# Mutating an antibody Fv against a MarR family regulator

A proline at the start of a helix, with a threonine before it and a leucine after it, marks this site on a MarR family transcriptional regulator from Desulfovibrionaceae. Around it lie neighbouring helices, loops and short strands. The structures and binding effects here come from computation, and none is an experimental finding.

Target: MRDFDDVMPLFMTLGAVLTTFARIERRPVDFGLGVTLYPAEVHMLSALDLAGGAGVTGLAASCGVTKGAVSQMVKRLAAKGLVAREPDEPRGRVVLTPLGQAVSRAHFEFHKAHDREFLDYLRGLSEQDYAVCREMCRRMKAWMEAYPE

Starting Fv: VH: DVQLQESGPSLVKPSQTLSLTCSVTGDSLTSDLWSWIRKFPGNRLEYMGFVTQEGTTYYNPSLKSRISITRDTSKNQYYLDLNSVTTEDTATYYCANIILGYWGQGTLVTVSA VL: DIVLTQSPATLSVTPGNSVSLSCRASQSVSYYLHWYQQKSHESPRLLIKYASTRHSGIPSRFSGSGSGTDFTLSINSVETEDFGMYFCQQSDELQVTFGGGTKLEIK

Here is the predicted structure of the unmutated complex.
Amino acid sequence: MRDFDDVMPLFMTLGAVLTTFARIERRPVDFGLGVTLYPAEVHMLSALDLAGGAGVTGLAASCGVTKGAVSQMVKRLAAKGLVAREPDEPRGRVVLTPLGQAVSRAHFEFHKAHDREFLDYLRGLSEQDYAVCREMCRRMKAWMEAYPE
Amino acid sequence: DVQLQESGPSLVKPSQTLSLTCSVTGDSLTSDLWSWIRKFPGNRLEYMGFVTQEGTTYYNPSLKSRISITRDTSKNQYYLDLNSVTTEDTATYYCANIILGYWGQGTLVTVSA
Amino acid sequence: DIVLTQSPATLSVTPGNSVSLSCRASQSVSYYLHWYQQKSHESPRLLIKYASTRHSGIPSRFSGSGSGTDFTLSINSVETEDFGMYFCQQSDELQVTFGGGTKLEIK
Repeated sequence: MRDFDDVMPLFMTLGAVLTTFARIERRPVDFGLGVTLYPAEVHMLSALDLAGGAGVTGLAASCGVTKGAVSQMVKRLAAKGLVAREPDEPRGRVVLTPLGQAVSRAHFEFHKAHDREFLDYLRGLSEQDYAVCREMCRRMKAWMEAYPE
Repeated sequence: DVQLQESGPSLVKPSQTLSLTCSVTGDSLTSDLWSWIRKFPGNRLEYMGFVTQEGTTYYNPSLKSRISITRDTSKNQYYLDLNSVTTEDTATYYCANIILGYWGQGTLVTVSA
Repeated sequence: DIVLTQSPATLSVTPGNSVSLSCRASQSVSYYLHWYQQKSHESPRLLIKYASTRHSGIPSRFSGSGSGTDFTLSINSVETEDFGMYFCQQSDELQVTFGGGTKLEIK
């Protein structure tokens, strides 16, 4: 087993990443279309783009949030003209509008341009190393969800 | 259950502004991308633009200098203004939510001297 | 603008027979392609959304297929109330565009 002192620098780095991420997540962004969104809202548009539409339960799972949080976010995104909830559908499917598609694509192009070095690092990992990274992220997510209040 | 109704003049003189109102009735609107579309003689459909509940607009580039789409959420209405019309603007005008498939019945506007 | 080309311009059919209408896009629109019916003096009626999903209340004899640039609307066992104009519409871009239409008429 690795000594606690050997793991401590990793925890310090994780703490710095979480602090930086929290700061970024509080800042709304306009991707040049005159629509200002928080990163979590843009994440939901990207999830809808990848899935071609989704129900509230599926969105909650893919975005890592509650069904109640999804419902409130869909309401805000619909008010901005980015999504539509199909009220005549028995299952309440959510789809992107053309404006929502444009925002999702602008977000993707932003990250393609600005995150290239880190994305290329991930793409260059061996299958084994990439699997370790995925498992680590899965374990961190479970740890944070179970954290005492 | 959602209904859209266009209203406004059926005849407009060249160089004037064409002004139309779309009245929306029914249950609470869940999509806020509200469009104007027109159909020319000969069955050609042209997308004119949209407005969102929060006021974001998009206009067809071919109309951009002449078009304005606005809304009044308290009246549940949205509006089309098309400036400096010519006889080429003669068409049936529809208000619509094309994502959900709601269309008004259409109103024919003739531009004639 | 994305140009949608519909063919044929006119299609004559005897009720009971099946038909297929074509829509071709000038560039890929993925599956953001929709089909409308418009009868004389009526508003457009949404039939098929996202290439293949039937809109609420649309009879099962209507179906859609295709992706990218080539799309088909199929009507199995055409009924007399089906005649009229059929339009495709893309929503892949903010500038939504419509096809020129196919007139379905009784033979």

Numbering is sequential along each chain, with no antibody scheme applied. Binder residues carry the label VH or VL, and all others belong to the target. Each mutant is made from, and compared with, the working design, meaning the best so far.

## VH p.Phe50Gln and VH p.Thr56Leu

In CDR-H2, VH Phe50 rests against Leu99, while VH Thr56 grazes Gly34, Val35 and Leu99. Following these mutations, the Fv is predicted to bind far more weakly, and both are dropped. No reliable pose emerges. A polar amide probably covers Leu99 poorly compared with an aromatic ring, though the added leucine may share the blame.

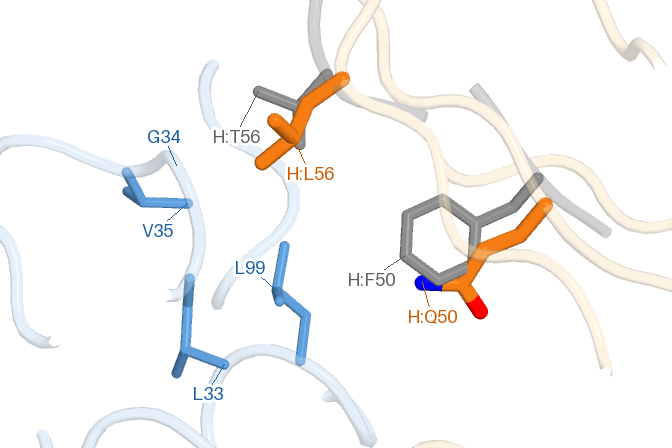
VH p.Phe50Gln and VH p.Thr56Leu near target Leu33, Gly34, Val35 and Leu99, with old side chains gray, new ones orange and target residues blue. Each close-up shows one of several predicted models, with close polar atoms joined by dashes; the text follows the consensus of the predictions, so the two can differ.

## VH p.Ile99Phe and VL p.Tyr32Asp

VH Ile99, in CDR-H3, sits against Ala84, Thr97 and Pro98, and VL Tyr32, in CDR-L1, against Gln101. When introduced together, the mutations severely impair predicted binding and are discarded. The mutant cannot be placed with confidence. Phenylalanine may be too bulky beside Thr97, but its effect cannot be separated from the aspartate's.

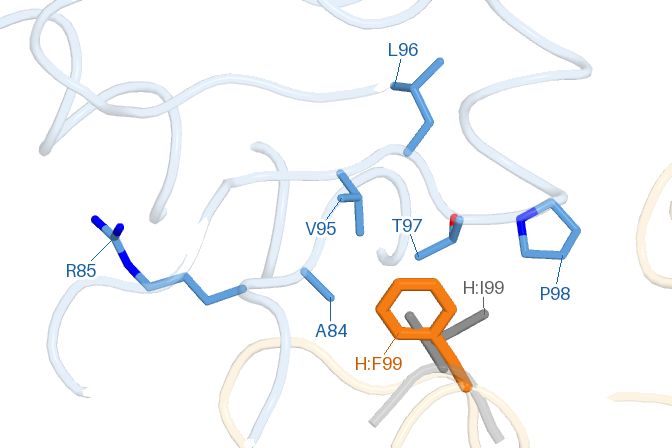
VH p.Ile99Phe with target Ala84, Thr97 and Pro98.

## VL p.Tyr32Phe and VL p.Lys49Thr

VL Tyr32 lies against Gln101, and the framework residue VL Lys49 forms salt bridges with Glu86 and Glu89. Checked in silico, this pair looks like a downgrade and is not kept. Its pose is uncertain. Losing the positive charge beside the glutamates is a plausible cause, although the tyrosine hydroxyl disappears too.

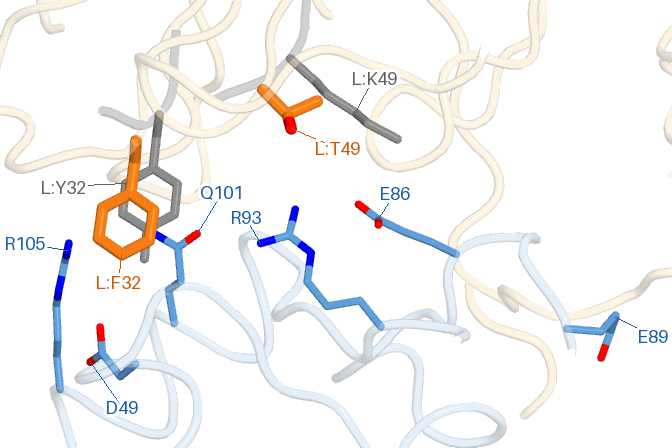
VL p.Tyr32Phe and VL p.Lys49Thr with target Asp49, Glu86, Glu89 and Gln101.

## VL p.Asp92Gln

VL Asp92, in CDR-L3, hydrogen-bonds through its backbone to Gln101 and Arg105 and forms a salt bridge with Arg105. Under this mutation, the interface is expected to become neither stronger nor weaker, so aspartate stays. Glutamine retains only the backbone bond to Arg105, suggesting that the charge pair contributes little.

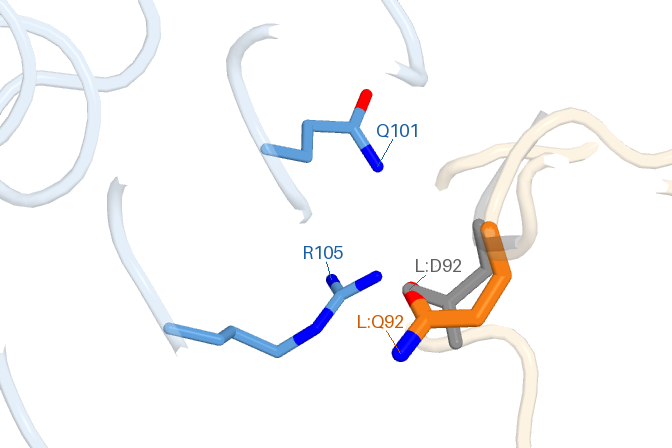
VL p.Asp92Gln with target Gln101 and Arg105.

## VH p.Ile99Thr and VL p.Tyr31Arg

VH Ile99 contacts Ala84, Thr97 and Pro98, whereas VL Tyr31, in CDR-L1, has no lasting contact. The modelled effect on target engagement is an improvement, and this mutant becomes the working design.

VH Thr99 keeps Ala84 and Thr97, and VL Arg31 brushes Asp49 and Gly52. VH Leu33 gains Pro98 and Leu99, VH Leu100 gains Ala84, and VL Asp92 loses its bond to Gln101. The smaller threonine may let its neighbours settle closer, while arginine may suit the acidic Asp49. Neither is tested alone.

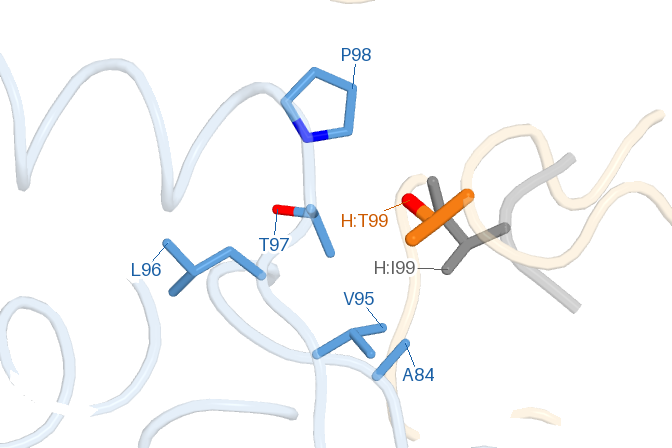
VH p.Ile99Thr with target Ala84, Thr97 and Pro98.

## VL p.Ser91Lys and VL p.Leu94Tyr

In CDR-L3, the backbone of VL Ser91 bonds to Gln101, and VL Leu94 covers Pro98 and Leu99. Following these mutations, predicted binding is much weaker, and the working design stands. No trustworthy pose results. A long lysine could crowd this helix or repel Arg105, and the tyrosine hydroxyl could be unwelcome on a nonpolar patch.

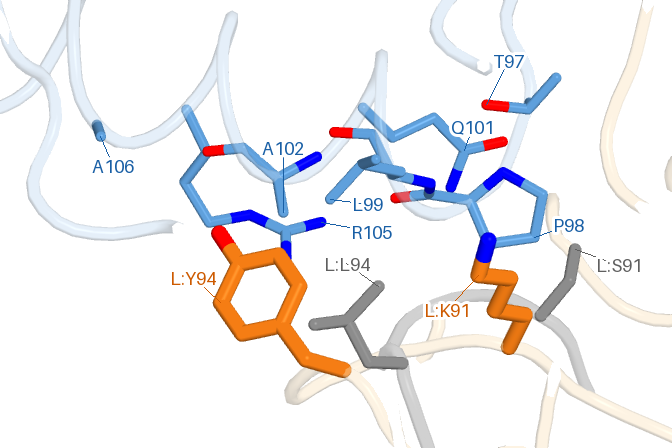
VL p.Ser91Lys and VL p.Leu94Tyr, laid onto the earlier design's pose, with target Pro98, Leu99, Gln101 and Arg105.

## VH p.Thr52Glu and VL p.Leu94Val

VH Thr52, in CDR-H2, leans on Lys80 and Gly81, and VL Leu94 on Pro98 and Leu99. Introduced together, these mutations impair modelled binding and are set aside.

VH Glu52 touches the same residues without forming a salt bridge, and VH Glu54 loses its backbone bond to Ala79. VL Val94 exchanges Pro98 for target Leu33, while VL Val96 picks up Pro98. A disturbed CDR-H2 or the shorter valine could explain the decline.

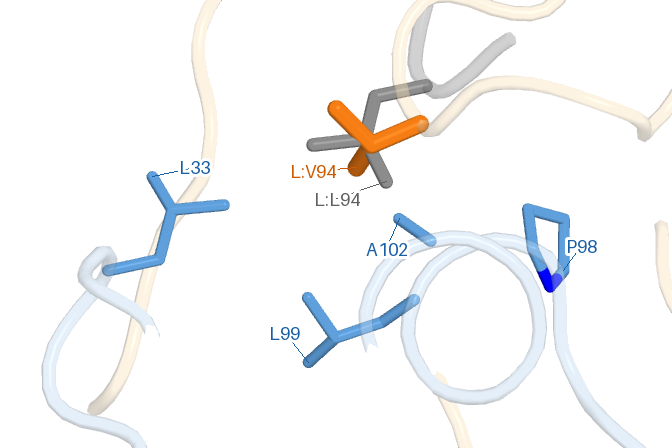
VL p.Leu94Val with target Leu33, Pro98 and Leu99.

## VH p.Tyr102Val

VH Tyr102, at the end of CDR-H3, only skims Pro87. In silico, the mutation looks like a wash and is not adopted. Valine makes no persistent contact, and VH Leu33 slips off Pro98. The position is probably too peripheral to matter much.

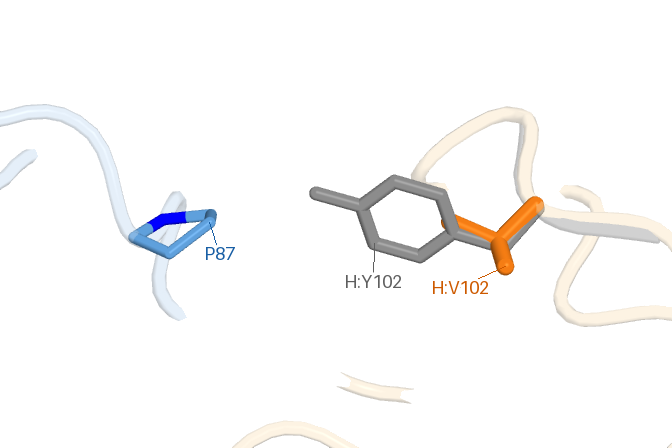
VH p.Tyr102Val with target Pro87.

## VH p.Thr99Ile and VL p.Tyr32Asp

VH Thr99 touches Ala84 and Thr97, while VL Tyr32 lies against Gln101 and now hydrogen-bonds to Asp49. Under these mutations, the interface is expected to weaken, so neither is retained.

The restored isoleucine contacts Thr97 and Pro98. VL Asp32 bonds to Gln101 and pairs with Arg105, but the bonds from VH Glu54 to Ala79 and VL Ser91 to Gln101 vanish. The new salt bridge apparently cannot offset the larger VH side chain, an acid placed near Asp49, or both.

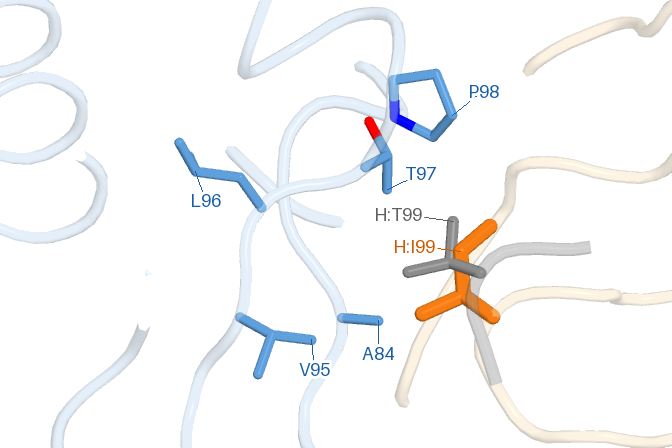
VH p.Thr99Ile with target Ala84, Thr97 and Pro98.

## VH p.Ser31Tyr

VH Ser31, in CDR-H1, rests on Ala78. With tyrosine there, computed target engagement is comparable to that of the working design, which keeps serine. The ring hardly reaches Ala78, while VH Asp32 gains Ala84 and VH Leu33 loses Pro98. The extra bulk seems to find nothing to fill.

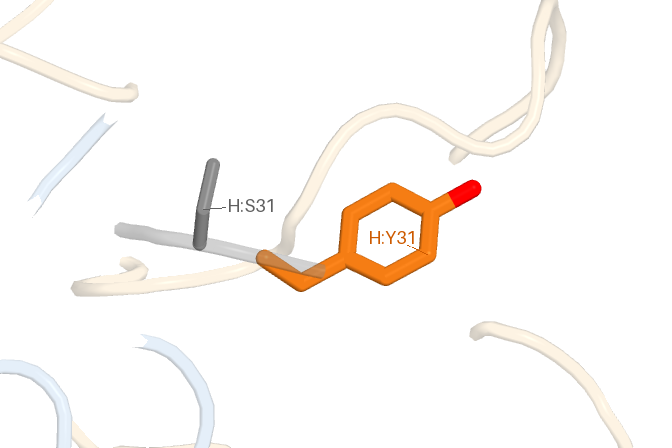
VH p.Ser31Tyr, with the old binder laid onto the new pose and no target residue close enough to draw.

## VH p.Ser31Asn and VH p.Thr52Asn

VH Ser31 contacts Ala78, and VH Thr52 contacts Lys80 and Gly81. Following this pair of mutations, the Fv is predicted to bind more weakly, and the mutant is dropped.

VH Asn31 touches Ala78 and Ala79. VH Asn52 bonds to the Lys80 backbone but leaves Gly81, and Ala79 loses both its packing with VH Gln53 and its bond with VH Glu54. That bond also broke in the mutant with glutamate at VH 52, hinting that threonine helps seat CDR-H2.

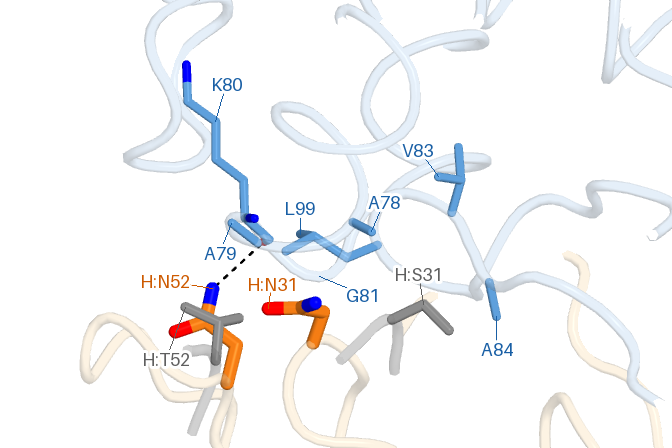
VH p.Ser31Asn and VH p.Thr52Asn with target Ala78, Ala79, Lys80 and Gly81.

## VL p.Tyr50Ile and VL p.Leu94Phe

VL Tyr50, in CDR-L2, lightly touches Val95 and Leu96, and VL Leu94 covers Pro98 and Leu99. When introduced, the pair has no clear effect on predicted binding and is not carried forward.

VL Ile50 falls out of contact, while VL Phe94 keeps the leucine's partners and adds target Leu33 and Ala102. The patch seems to accept a nonpolar ring, though a gain there could mask a loss at VL 50.

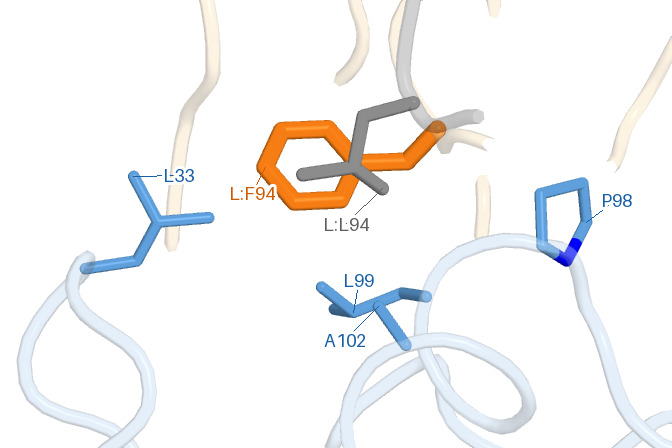
VL p.Leu94Phe with target Leu33, Pro98, Leu99 and Ala102.

## VH p.Leu33Ile and VL p.Leu94Asp

VH Leu33, in CDR-H1, nestles against Gly81, Thr97, Pro98 and Leu99, and VL Leu94 shares the last two. Checked in silico, this mutant looks like a major downgrade and is discarded. It has no dependable pose. Burying a carboxylate against proline and leucine is probably costly, and isoleucine's different branching may also fit poorly.

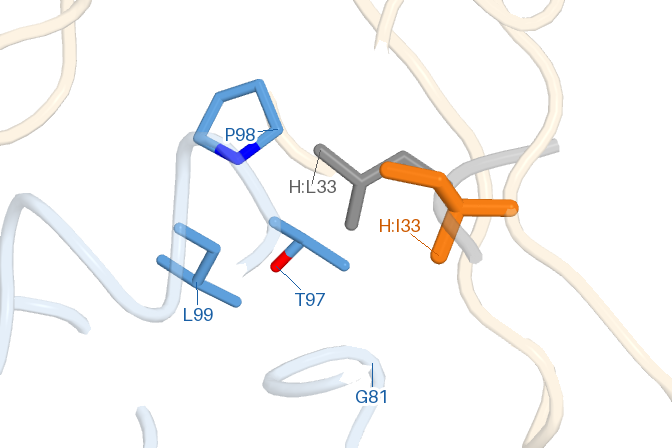
VH p.Leu33Ile with target Gly81, Thr97, Pro98 and Leu99.

## VH p.Thr30Ser and VH p.Asp32Gly

In CDR-H1, VH Thr30 grazes Ala78, and VH Asp32 grazes Val83 and Thr97. Under these mutations, the interface is expected to become stronger, and both enter the working design.

VH Ser30 brushes Ala78 and Ala79, and VH Gly32 forms a backbone-to-backbone hydrogen bond with Val83. Trimming the side chains plausibly lets the loop approach the target's strand, though the two contributions are not separated.

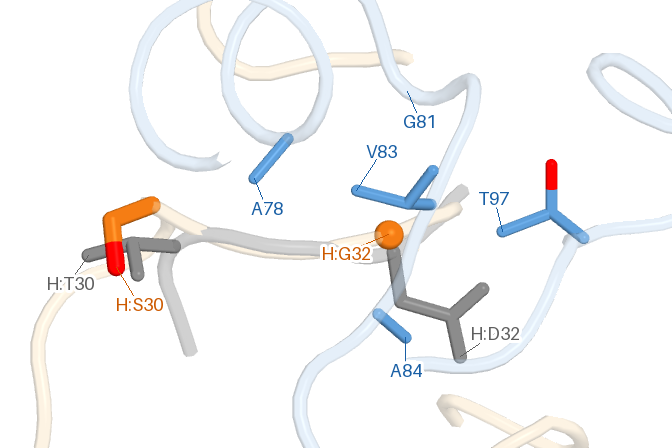
VH p.Thr30Ser and VH p.Asp32Gly with target Ala78, Val83 and Thr97.

## VH p.Ser31Met

VH Ser31 now both touches Ala78 and hydrogen-bonds to the Arg85 backbone. With methionine, modelled engagement is about the same, and serine stays. VH Met31 merely skims Val83, and the backbone bonds from VH Gly32 to Val83 and from VL Arg31 to the Asp49 main chain are lost. The contacts do not explain why this costs so little.

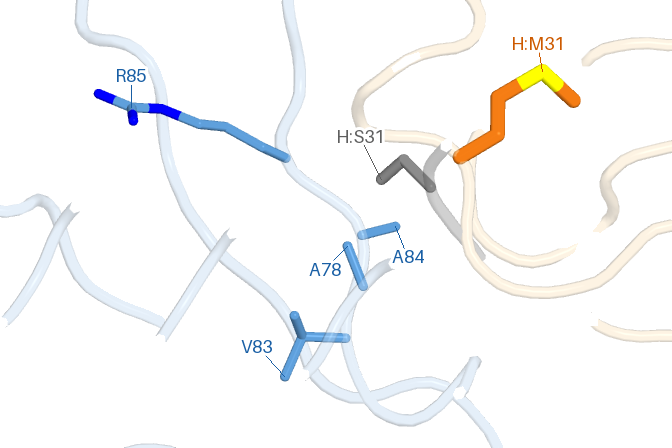
VH p.Ser31Met with target Ala78, Val83 and Arg85.

## VL p.Tyr32Asn

VL Tyr32 bonds to Asp49 and lies against Gln101. Following this mutation, the Fv is predicted to bind about as strongly as before, so tyrosine remains. Asparagine only brushes Gln101 and Arg105. VL Arg31 loses its bond to the Asp49 backbone, while VH Gln53 gains one to Ala79. The ring appears dispensable, at least when its replacement is neutral and polar.

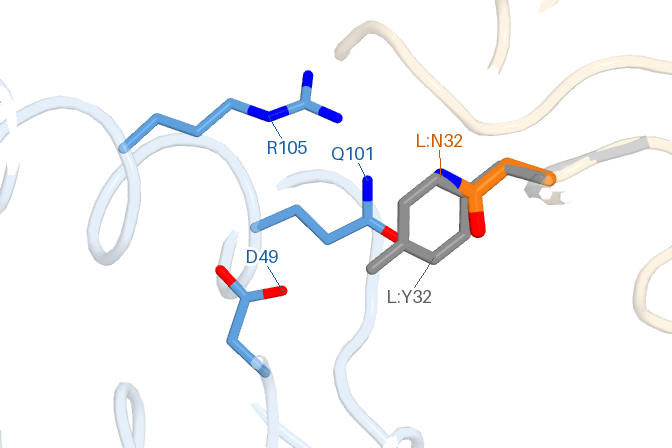
VL p.Tyr32Asn with target Asp49, Gln101 and Arg105.

## VH p.Ser31Asn

VH Ser31 contacts Ala78 and bonds to the Arg85 backbone. When introduced alone, asparagine improves predicted binding and is kept.

VH Asn31 preserves that bond and packs against Ala84 and Arg85, although VH Gly32 loses its bond to Val83 and VH Leu33 leaves Pro98. A compact amide may fit this strand better than tyrosine or methionine does. Its earlier showing could reflect the accompanying VH Asn52 or the bulkier CDR-H1 of that mutant.

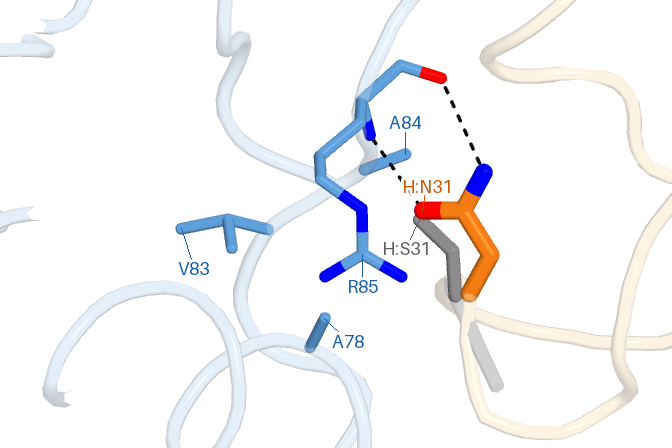
VH p.Ser31Asn with target Ala78, Ala84 and Arg85.

## The resulting design

The best design overall carries VH p.Thr30Ser, VH p.Ser31Asn, VH p.Asp32Gly, VH p.Ile99Thr and VL p.Tyr31Arg. It is predicted to bind far better than the starting Fv, with moderate confidence in the modelled interface.

Final Fv: VH: DVQLQESGPSLVKPSQTLSLTCSVTGDSLSNGLWSWIRKFPGNRLEYMGFVTQEGTTYYNPSLKSRISITRDTSKNQYYLDLNSVTTEDTATYYCANITLGYWGQGTLVTVSA VL: DIVLTQSPATLSVTPGNSVSLSCRASQSVSRYLHWYQQKSHESPRLLIKYASTRHSGIPSRFSGSGSGTDFTLSINSVETEDFGMYFCQQSDELQVTFGGGTKLEIK

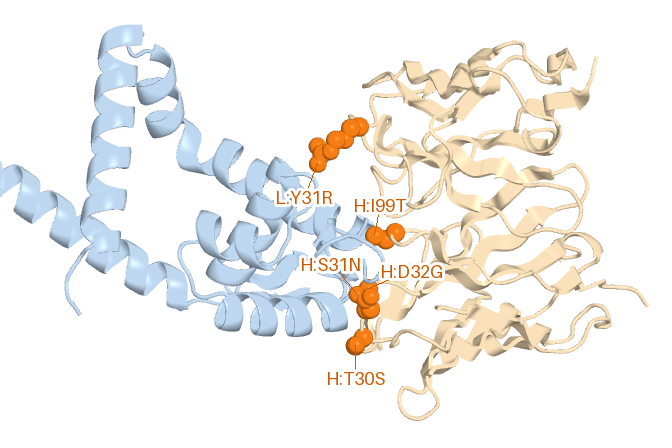
The whole final complex, with the target pale blue, the binder pale orange and side chains that differ from the start as orange spheres.

## What the target wants

The predictions favor nonpolar cover over Thr97, Pro98 and Leu99, supplied by VH Leu33, VH Phe50 and VL Leu94, with phenylalanine apparently tolerated at VL 94. Nearby, they favor a small threonine at VH 99, with VH Leu100 against Ala84 and Glu86.

Along Ala78 to Arg85, they favor compact side chains that allow bonds to the target's backbone. In the final model, VH Ser30 and VH Glu54 bond to Ala79, VH Gly32 to Ala78 and VH Asn31 to Arg85, while VH Thr52 sits against Lys80 and Gly81.

At the acidic edges, the favored design pairs VL Arg31 with Asp49 and VL Lys49 with Glu86. The backbones of VL Ser91 and VL Asp92 engage Gln101 and Arg105, where the salt bridge seems optional.

The predictions disfavor mutants with polar residues at VH 50 or VL 94, bulk at VH 99 or VL 91, aspartate at VL 32, or replacements for VH Leu33, VH Thr52 or VL Lys49. Each warning rests on paired mutations, so the blame on any single position remains an inference.